Side-chain swaps in a minibinder against a bacterial phosphohistidine phosphatase

The binder covered a surface of bacterial phosphohistidine phosphatase made up mostly of helices and loops, where charged and polar side chains lay among leucines, a proline and a tryptophan. All structures and binding outcomes described here were computed predictions, and none was measured.

Target sequence: MLRLLLLRHAKSAWPEGVRDRDRPLAPRGERGAAAMGAYMAEQGLIPAHALVSPARRTLETWDIATRDWPVHQPPAFEDAIYEASSDALLRVIRGQSARSPLLLLGHNPGLEGLAALLLKRAHRAKVLPKYPTGALAVIDLPVDDWSQVATGEGNLERFVTPRALGVAKD

Starting binder, 82 residues: SRRRRERREREEGERVIERVRREAERRGGKETGKELKDLVLRRWLERGPLVNILKVLREVARRLRSERKRRVLEAIIRSITD

Modelled complex:
């Protein structure tokens, strides 16, 4: 069994004159990333390997979420994750060595689409139509190698939002 | 396989296009929702299901002559990529 941690970057700001790639987190997003990181450490959901989009908002989510984690591996920053479709994300995951849990920190619409593709049909409504910023899906996959990941076989072990962790919307 | 890949990409694109319809309706009414959906769907069918749907949305936004409709679609793209 392999475990996938799907983390959507936290709430971002929209400053004028800034490229999408360079958008920072909003203050609420910083609180959400901190809460989710603390939750993950508390629950023993620290990845053996992490794939993180190189966008500023995913970098900042990673930095904030991991501040209080015990010793952990540095992430791999993967250009292929930025704005990727769910199919492109599936190919990225299928290329990984058999390290678990695997974290993928990325963006919608591809990230929520990947969750929906992997999950058993009965679980899809929990991640669609809305996968909020900063939310974490924990998906257990009945395979021993990432190259063997098939669609529709994943079990949603939990789905956690910053709101469920007490982070106010504004 | 290529057929499975195309099916997955088509399903994802259809979800995004339906979100565009709903969001445009919320922002500018039922007619705006239908118009933006139809424009995006037509362009996406021209480009094919393997083209990234975000690129299609941006192409449609750049080609809109109505500033109001362009701003609506741009806000939707921002919401999707938030």
């Amino acid at each position: 069994m392999l475990r996938l941690l799907l983390l959507r970057h936290a709430k971002s700001a929209w400053p004028e004159g800034v490229r999408d790639r360079d958008r920072p987190l909003a203050p609420r997003g910083e609180r959400g990333a901190a809460a989710m990181g603390a939750y993950m450490a508390e629950q023993g959901l620290i990845p053996a390997h992490a794939l993180v989009s190189p966008a500023r908002r995913t970098l900042e989510t990673w930095d904030i979420a991991t501040r209080d984690w015990p010793v952990h591996q540095p992430p791999a920053f993967e250009d292929a994750i930025y704005e990727a479709s769910s199919d492109a994300l599936l190919r990225v995951i299928r290329g990984q060595s058999a390290r678990s849990p695997l974290l993928l920190l990325g963006h919608n619409p591809g990230l929520e689409g990947l969750a929906a593709l992997l999950l058993k049909r009965a679980h899809r409504a929990k991640v669609l139509p809305k996968y909020p910023t900063g939310a974490l899906a924990v998906i257990d996959l009945p395979v021993d190698d990432w190259s063997q990941v098939a669609t529709g076989e994943g079990n949603l072990e939990r789905f956690v939002t910053p709101r469920a962790l007490g982070v106010a919307k504004d | 396989s290529r057929r499975r890949r195309e099916r997955r990409e088509r399903e994802e694109g259809e979800r995004v296009i339906e979100r565009v319809r709903r969001e445009a309706e919320r922002r500018g009414g039922k007619e705006t929702g239908k118009e933006l959906k139809d424009l995006v769907l037509r362009r996406w069918l021209e480009r094919g299901p393997l083209v990234n749907i975000l690129k299609v949305l941006r192409e449609v936004a750049r080609r809109l002559r109505s500033e109001r409709k362009r701003r609506v679609l741009e806000a939707i793209i921002r919401s999707i990529t938030d």

In the starting model, helix 1 of the binder ran past target S85, S86, D87, P109, L117 and L128. Binder N52, in a loop, joined L54 and R58 of helix 3 around target E83. Helix 4 and the binder's terminal D82 reached target K11, S12, W14, R23 and P109. Each trial applied swaps to the baseline, meaning the best design up to that point, and was compared with it. Swaps always refer to the binder, and target residues are identified as such.

Trial 1. E12P+R58H was predicted to weaken binding greatly. In helix 1, E12 had rested against target S85 and S86 and hydrogen-bonded to both the side chain and backbone of the latter. R58 had formed a salt bridge with target E83. The variant could not be placed reliably, so its contacts were unknown. Proline cannot reproduce those hydrogen bonds and tends to disrupt helices, which made it a plausible cause.

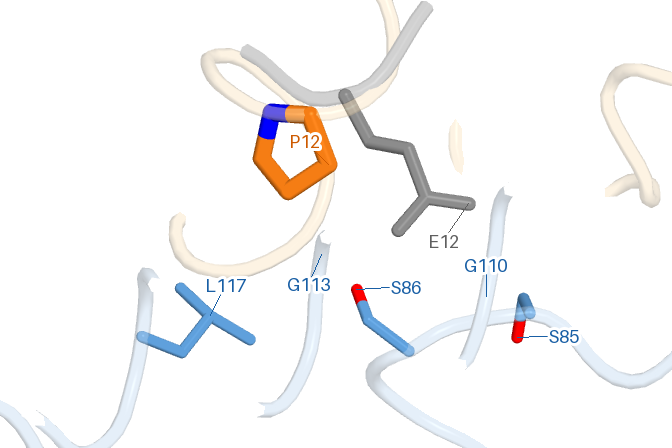
E12P near target S85, S86 and G113, with the old side chain in gray, the new one in orange and target residues in blue. Throughout, dashed lines are the polar contacts of just the one model drawn; the text follows the consensus of the predictions, so the two can differ.

Trial 2. R4E+R8Y was predicted to strengthen binding. In helix 1, binder R8 had paired with target D87 and touched target L117, but it also sat near the like charge of target R94. Y8 packed against target D87, L90, L117 and T151 and hydrogen-bonded to that threonine. Position 4, previously without a steady partner, gained a salt bridge to target R94. Broader packing and a better charge match may both have helped, and the pair entered the baseline.

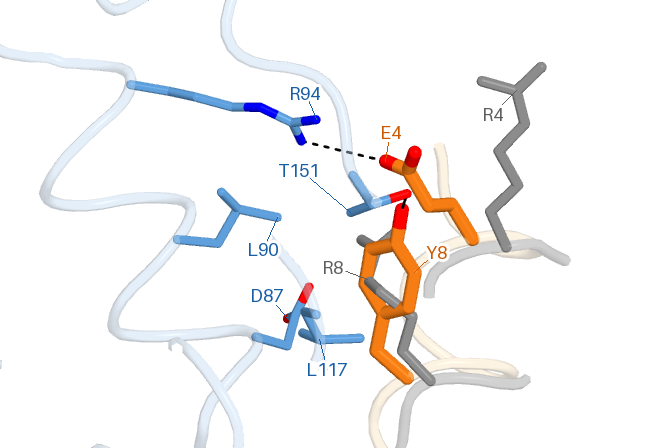
R4E+R8Y beside target D87, L90, R94, L117 and T151.

Trial 3. R15F+T81Y sharply weakened predicted binding. R15 in helix 1 had lain against target L128, and the backbone of T81 in helix 4 had hydrogen-bonded to target R23. No dependable arrangement of the complex emerged. Either aromatic ring may have been hard to accommodate, but there were no new contacts from which to judge.

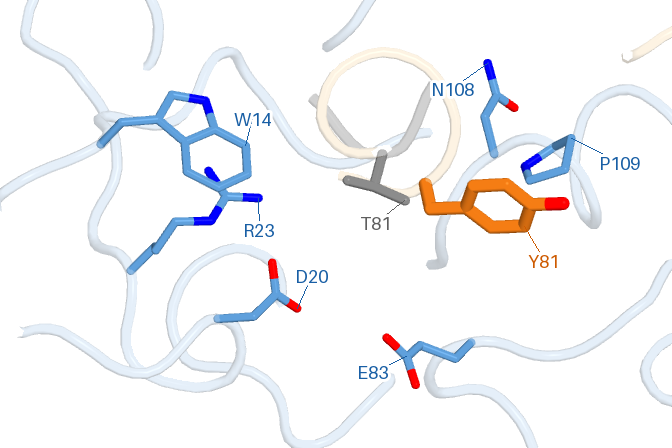
T81Y among target W14, D20, R23 and E83.

Trial 4. With E11V+R78L+I80S, binding was predicted to weaken greatly. E11 in helix 1 had only grazed target L117, whereas R78 and I80 in helix 4 had packed against target W14 and P109, respectively. The variant's position on the target was uncertain. Shortening both helix 4 side chains, and making one of them polar, may have removed packing that seated this end of the binder.

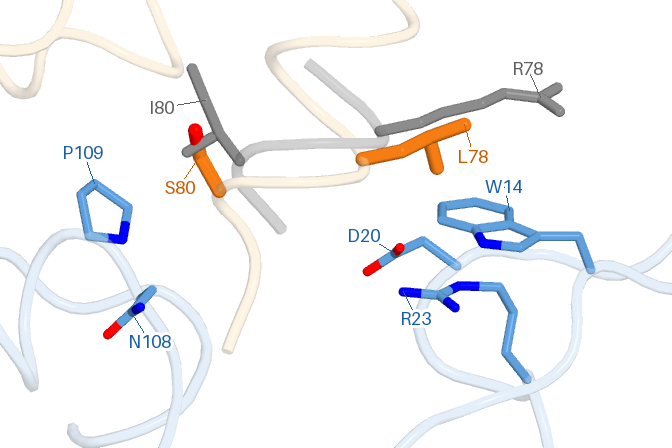
R78L+I80S near target W14, R23 and P109, with the variant laid onto the earlier design's pose.

Trial 5. E12V+N52S was predicted to weaken binding by a large margin. V12 lost the glutamate's hydrogen bonds to target S86 and merely brushed target P109 and G113. S52 preserved the loop's hydrogen bond to the backbone of target E83, which made position 12 the likelier cause. New polar contacts appeared elsewhere, but E4 parted from target R94 and Y8 from target L90.

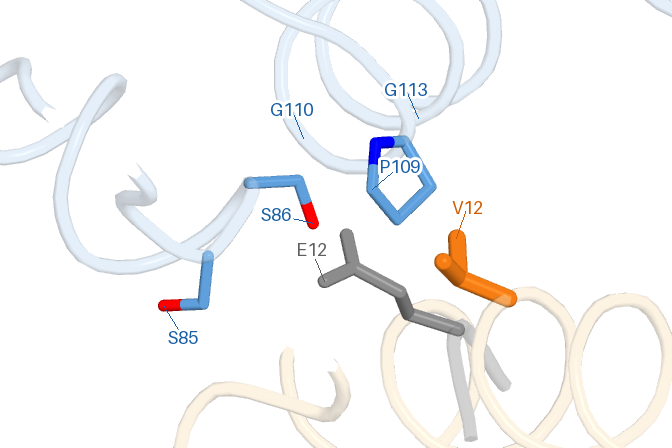
E12V beside target S85, S86, P109 and G113.

Trial 6. E9M+L50S+S66D strengthened predicted binding. E9 in helix 1 had hydrogen-bonded to target S85 while holding its negative charge close to target D87. The neutral, flexible M9 packed against both, so relief of repulsion may have outweighed the lost bond. Loop positions 50 and 66 had no steady target contact before or after, although indirect effects remained possible. A backbone hydrogen bond from binder D82 also shifted from target S12 to target R8. All three swaps were carried forward.

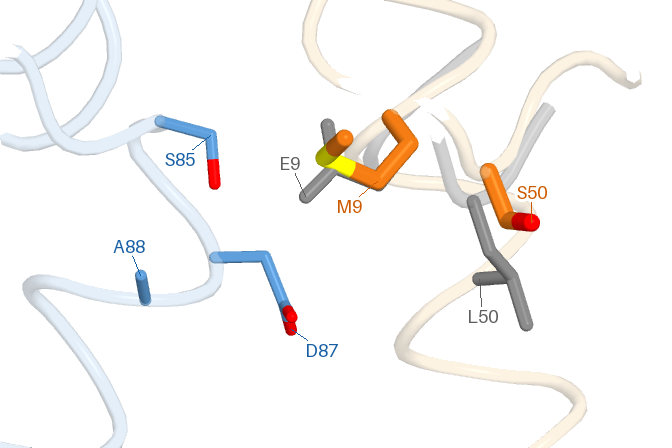
E9M+L50S, shown with target S85, D87 and A88.

Trial 7. I80V+D82S was predicted to weaken binding. V80 still touched target P109, and S82 kept the terminal residue's backbone hydrogen bonds to target R8 and H9. Serine, however, gave up the aspartate's packing and salt bridge with target K11 and its hydrogen bond to target W14, suggesting that the acidic side chain mattered. Binder E4 and Y8 also lost contacts.

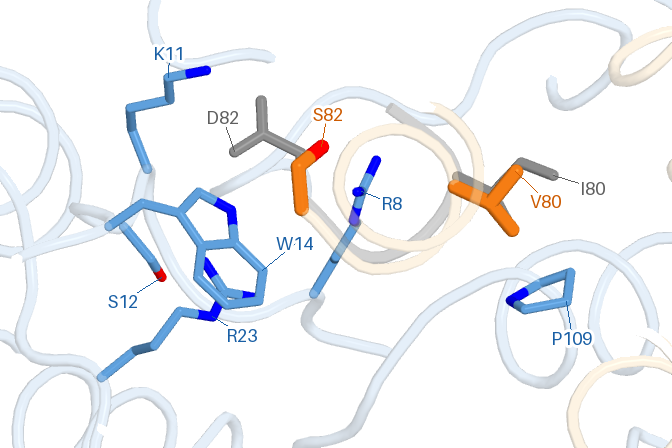
I80V+D82S with target R8, K11, W14 and P109.

Trial 8. For Y8R+R15L+V16S, all in helix 1, the prediction was much weaker binding. Arginine at position 8 regained its salt bridge to target D87, but lost the tyrosine's packing with target L90 and T151 and again approached target R94. L15 and S16 no longer held the contacts with target L128 and P109. The combined loss of packing probably outweighed new polar contacts, including a salt bridge from binder R19 to target E112.

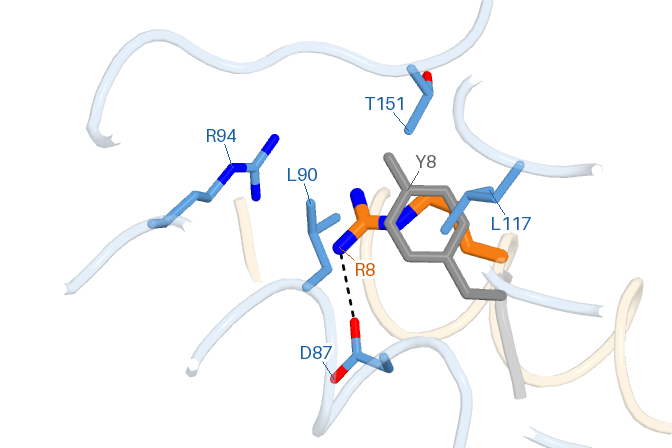
Y8R among target D87, L90, R94, L117 and T151.

Trial 9. Y8R+N52G weakened binding in the prediction. Position 8 again exchanged broad aromatic packing for a salt bridge to target D87 and a like charge near target R94, while keeping its contact with target L117. G52 lost the hydrogen bond to the backbone of target E83 and may have loosened the binder's loop. Either swap could have accounted for the decline.

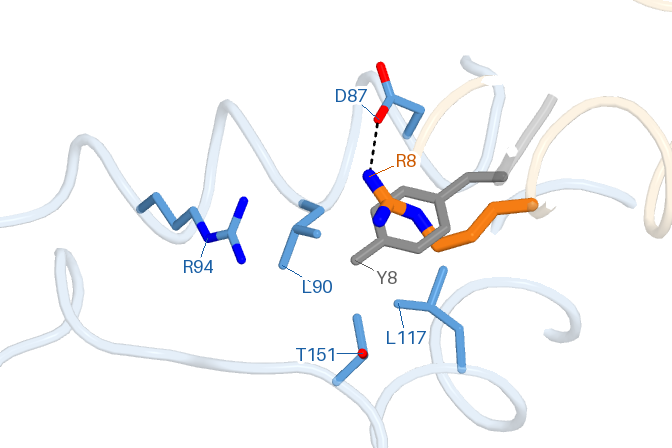
Y8R beside target D87, R94 and L117.

Trial 10. L54I+I80T was predicted to weaken binding severely. I54 in helix 3 still met target E83 and P109, and T80 still met that proline, so the local contacts did not explain the size of the effect. Altered branching at position 54 or a hydroxyl at position 80 might have worsened the fit. Farther away, E4 lost target R94 and Y8 lost target D87.

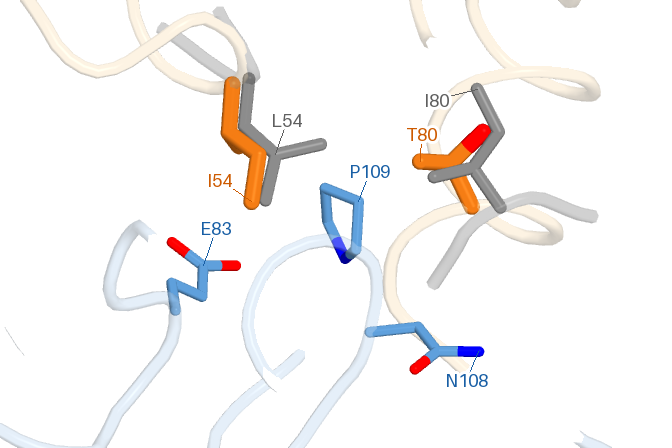
L54I+I80T around target E83, N108 and P109.

Trial 11. After E11R+N52S, predicted binding was far weaker. R11 lost the glutamate's marginal contact with target L117, and S52 only skimmed target E83, whose backbone the asparagine had hydrogen-bonded. Y8 and E12 also shed some packing. Serine may have been too short to hold the loop reliably, although the charge reversal in helix 1 could have contributed.

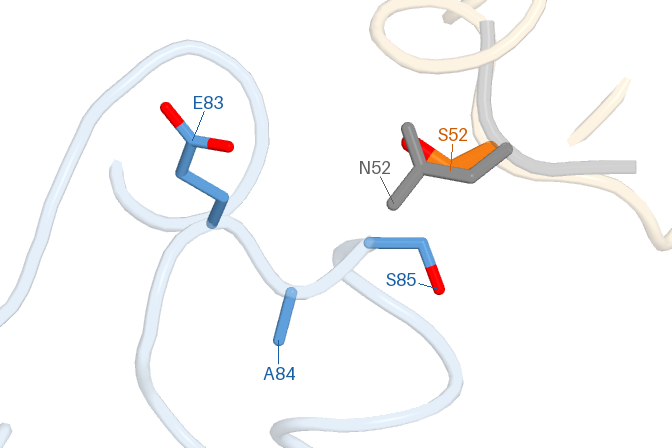
N52S next to target E83, A84 and S85.

Trial 12. E4A+R78F was predicted to weaken binding. A4 could not maintain the salt bridge to target R94. F78 kept the arginine's contact with target W14 and added one with target R23, and the binder's C-terminal residues gained hydrogen bonds. In helix 1, however, Y8 drew away from target D87 and L90, and E12 from target S85. Those losses may have exceeded the gains around helix 4.

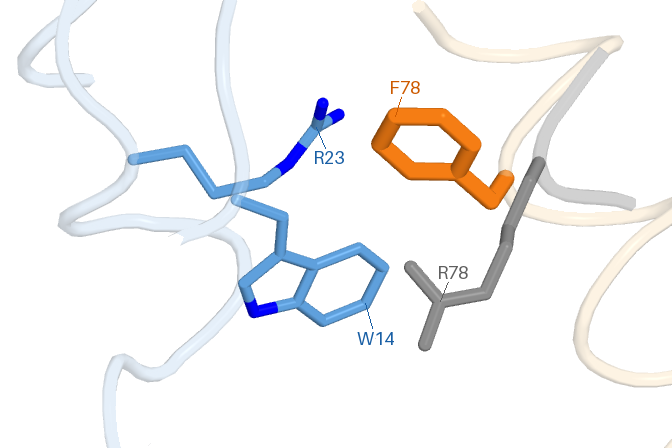
R78F beside target W14 and R23.

Trial 13. R15I+D82L greatly weakened modelled binding. R15 had contacted target L128, and D82 had linked the binder's terminus to target R8, H9, K11 and W14. The variant had no trustworthy placement. Leucine can supply neither a salt bridge nor a side-chain hydrogen bond, a plausible handicap in this polar site, but its effect could not be separated from that of I15.

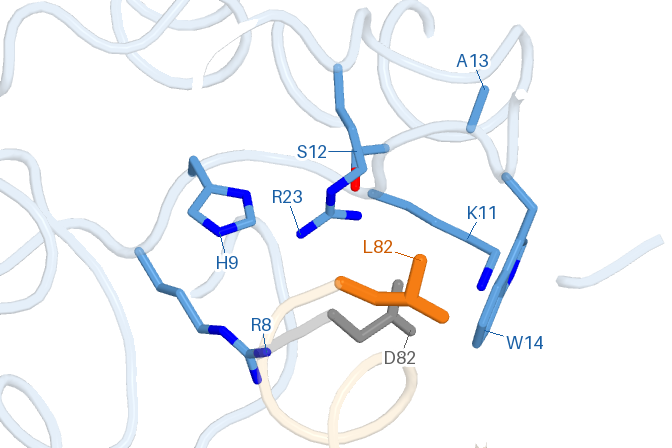
D82L among target R8, H9, K11, S12 and W14.

Trial 14. With V16I+N52S, binding was predicted to weaken. I16 preserved the helix 1 contact with target P109, whereas S52 lost the hydrogen bond to target E83 and lay just within reach of target S85. Y8, E12 and L54 each lost a packing contact. This again suggested that asparagine suited the loop better than serine, though the swap had not been made alone.

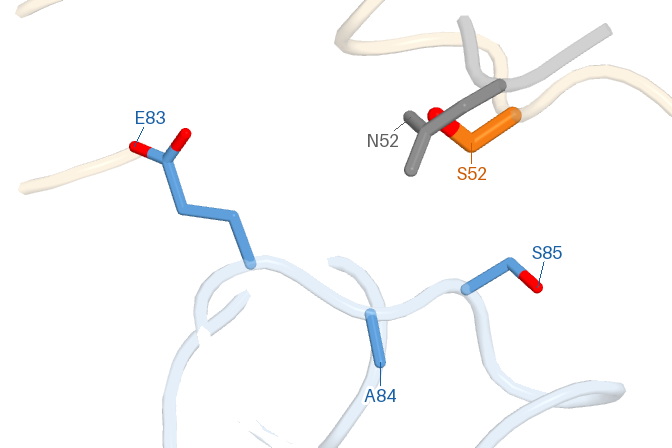
N52S shown with target E83, A84 and S85.

Trial 15. E4D+T81I was predicted to strengthen binding. In helix 4, I81 packed against target W14, where T81 had instead made a backbone hydrogen bond to target R23. The shorter D4 lost the salt bridge to target R94, and L54 lost contact with target P109. Hydrophobic packing on the tryptophan offered the most evident explanation, though the swaps were not tested separately, and the position 4 salt bridge appeared dispensable here. Both swaps joined the baseline.

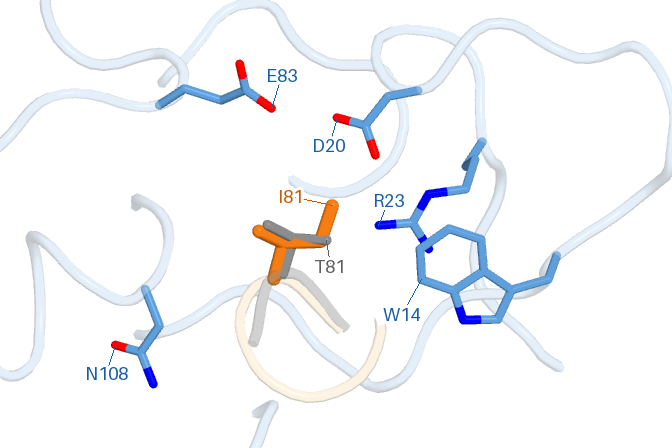
T81I among target W14, D20, R23 and E83.

Trial 16. M9I+E12L+R78Y was predicted to weaken binding sharply. M9 had packed against target S85 and D87, E12 had hydrogen-bonded to target S86, and R78 had lain on target W14. The new complex was too uncertain to interpret. Leucine, like proline and valine before it, left position 12 without a side-chain hydrogen-bond acceptor, a possible common cause of these declines.

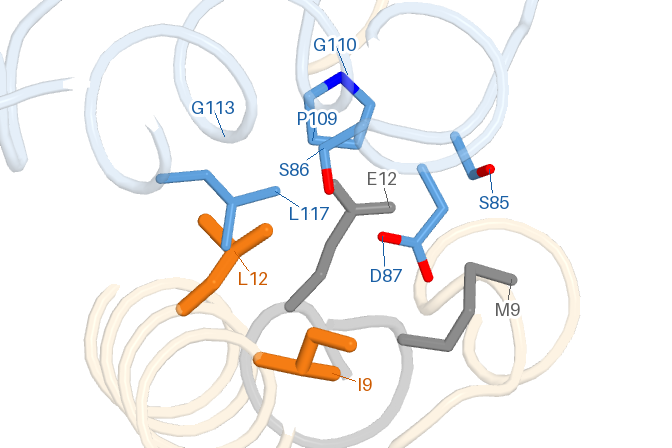
M9I+E12L near target S85, S86, D87 and P109.

Trial 17. E12D+R58H+S79G left predicted binding about unchanged, and the baseline was retained. D12 lost packing with target S85 but kept both hydrogen bonds to target S86. H58 lost the salt bridge to target E83, and G79 in helix 4 came into faint contact with target R8. Elsewhere, R15 gained a salt bridge to target E112, possibly offsetting some losses. Because R58H was tolerated here, proline became the likelier cause of the result in trial 1.

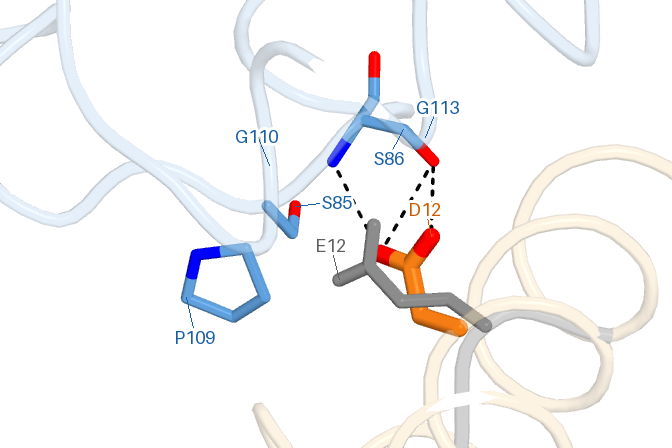
E12D beside target S85, S86, P109 and G113.

Trial 18. Y8F+R78K+I81V weakened predicted binding. F8 kept target L117 and T151 but lost target L90. K78 and V81 both still touched target W14, and V81 added a backbone hydrogen bond to target R23. These modest contact changes did not single out a cause, although removing the tyrosine hydroxyl and trimming both helix 4 side chains may have loosened the fit. The swaps were not kept.

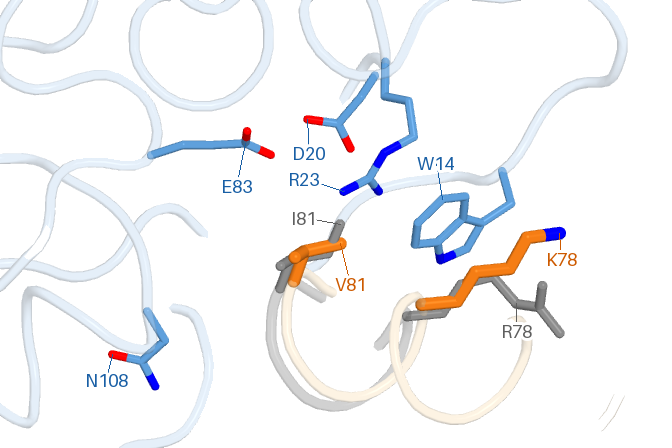
R78K+I81V near target W14, D20 and R23.

The best design overall came from trial 15. It differed from the start by R4D+R8Y+E9M+L50S+S66D+T81I and was predicted to bind far more strongly, with a confidently modelled interface.

Final sequence: SRRDRERYMREEGERVIERVRREAERRGGKETGKELKDLVLRRWLERGPSVNILKVLREVARRLRDERKRRVLEAIIRSIID

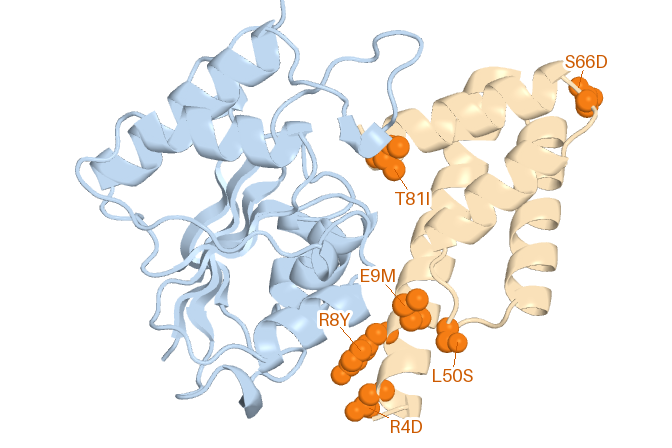
The whole final complex, with the target in pale blue, the binder in pale orange and side chains that differ from the start as orange spheres.

Because swaps were always made in groups, the preferences at single positions remained inferences. On binder helix 1, the predictions favored tyrosine at position 8 against target L90, L117 and T151, and a neutral methionine at position 9 over target S85 and D87. Position 12 did best with a carboxylate that could hydrogen-bond to target S86, whether from glutamate or, apparently, aspartate. R15 and V16 supplied packing against target L128 and P109.

Beyond that helix, the favored designs kept N52 at the backbone of target E83, L54 against the same residue and I80 on target P109. They placed R78 and a hydrophobic I81 against target W14 and ended in an acidic D82 paired with target K11. Salt bridges from binder positions 4 and 58 seemed less important.

The predictions argued against proline or other nonpolar residues at position 12, shorter side chains at 52, smaller or polar ones at 80, and loss of the acid at 82. They also disfavored placing like charges together, as with arginine at position 8 near target R94 or glutamate at position 9 near target D87.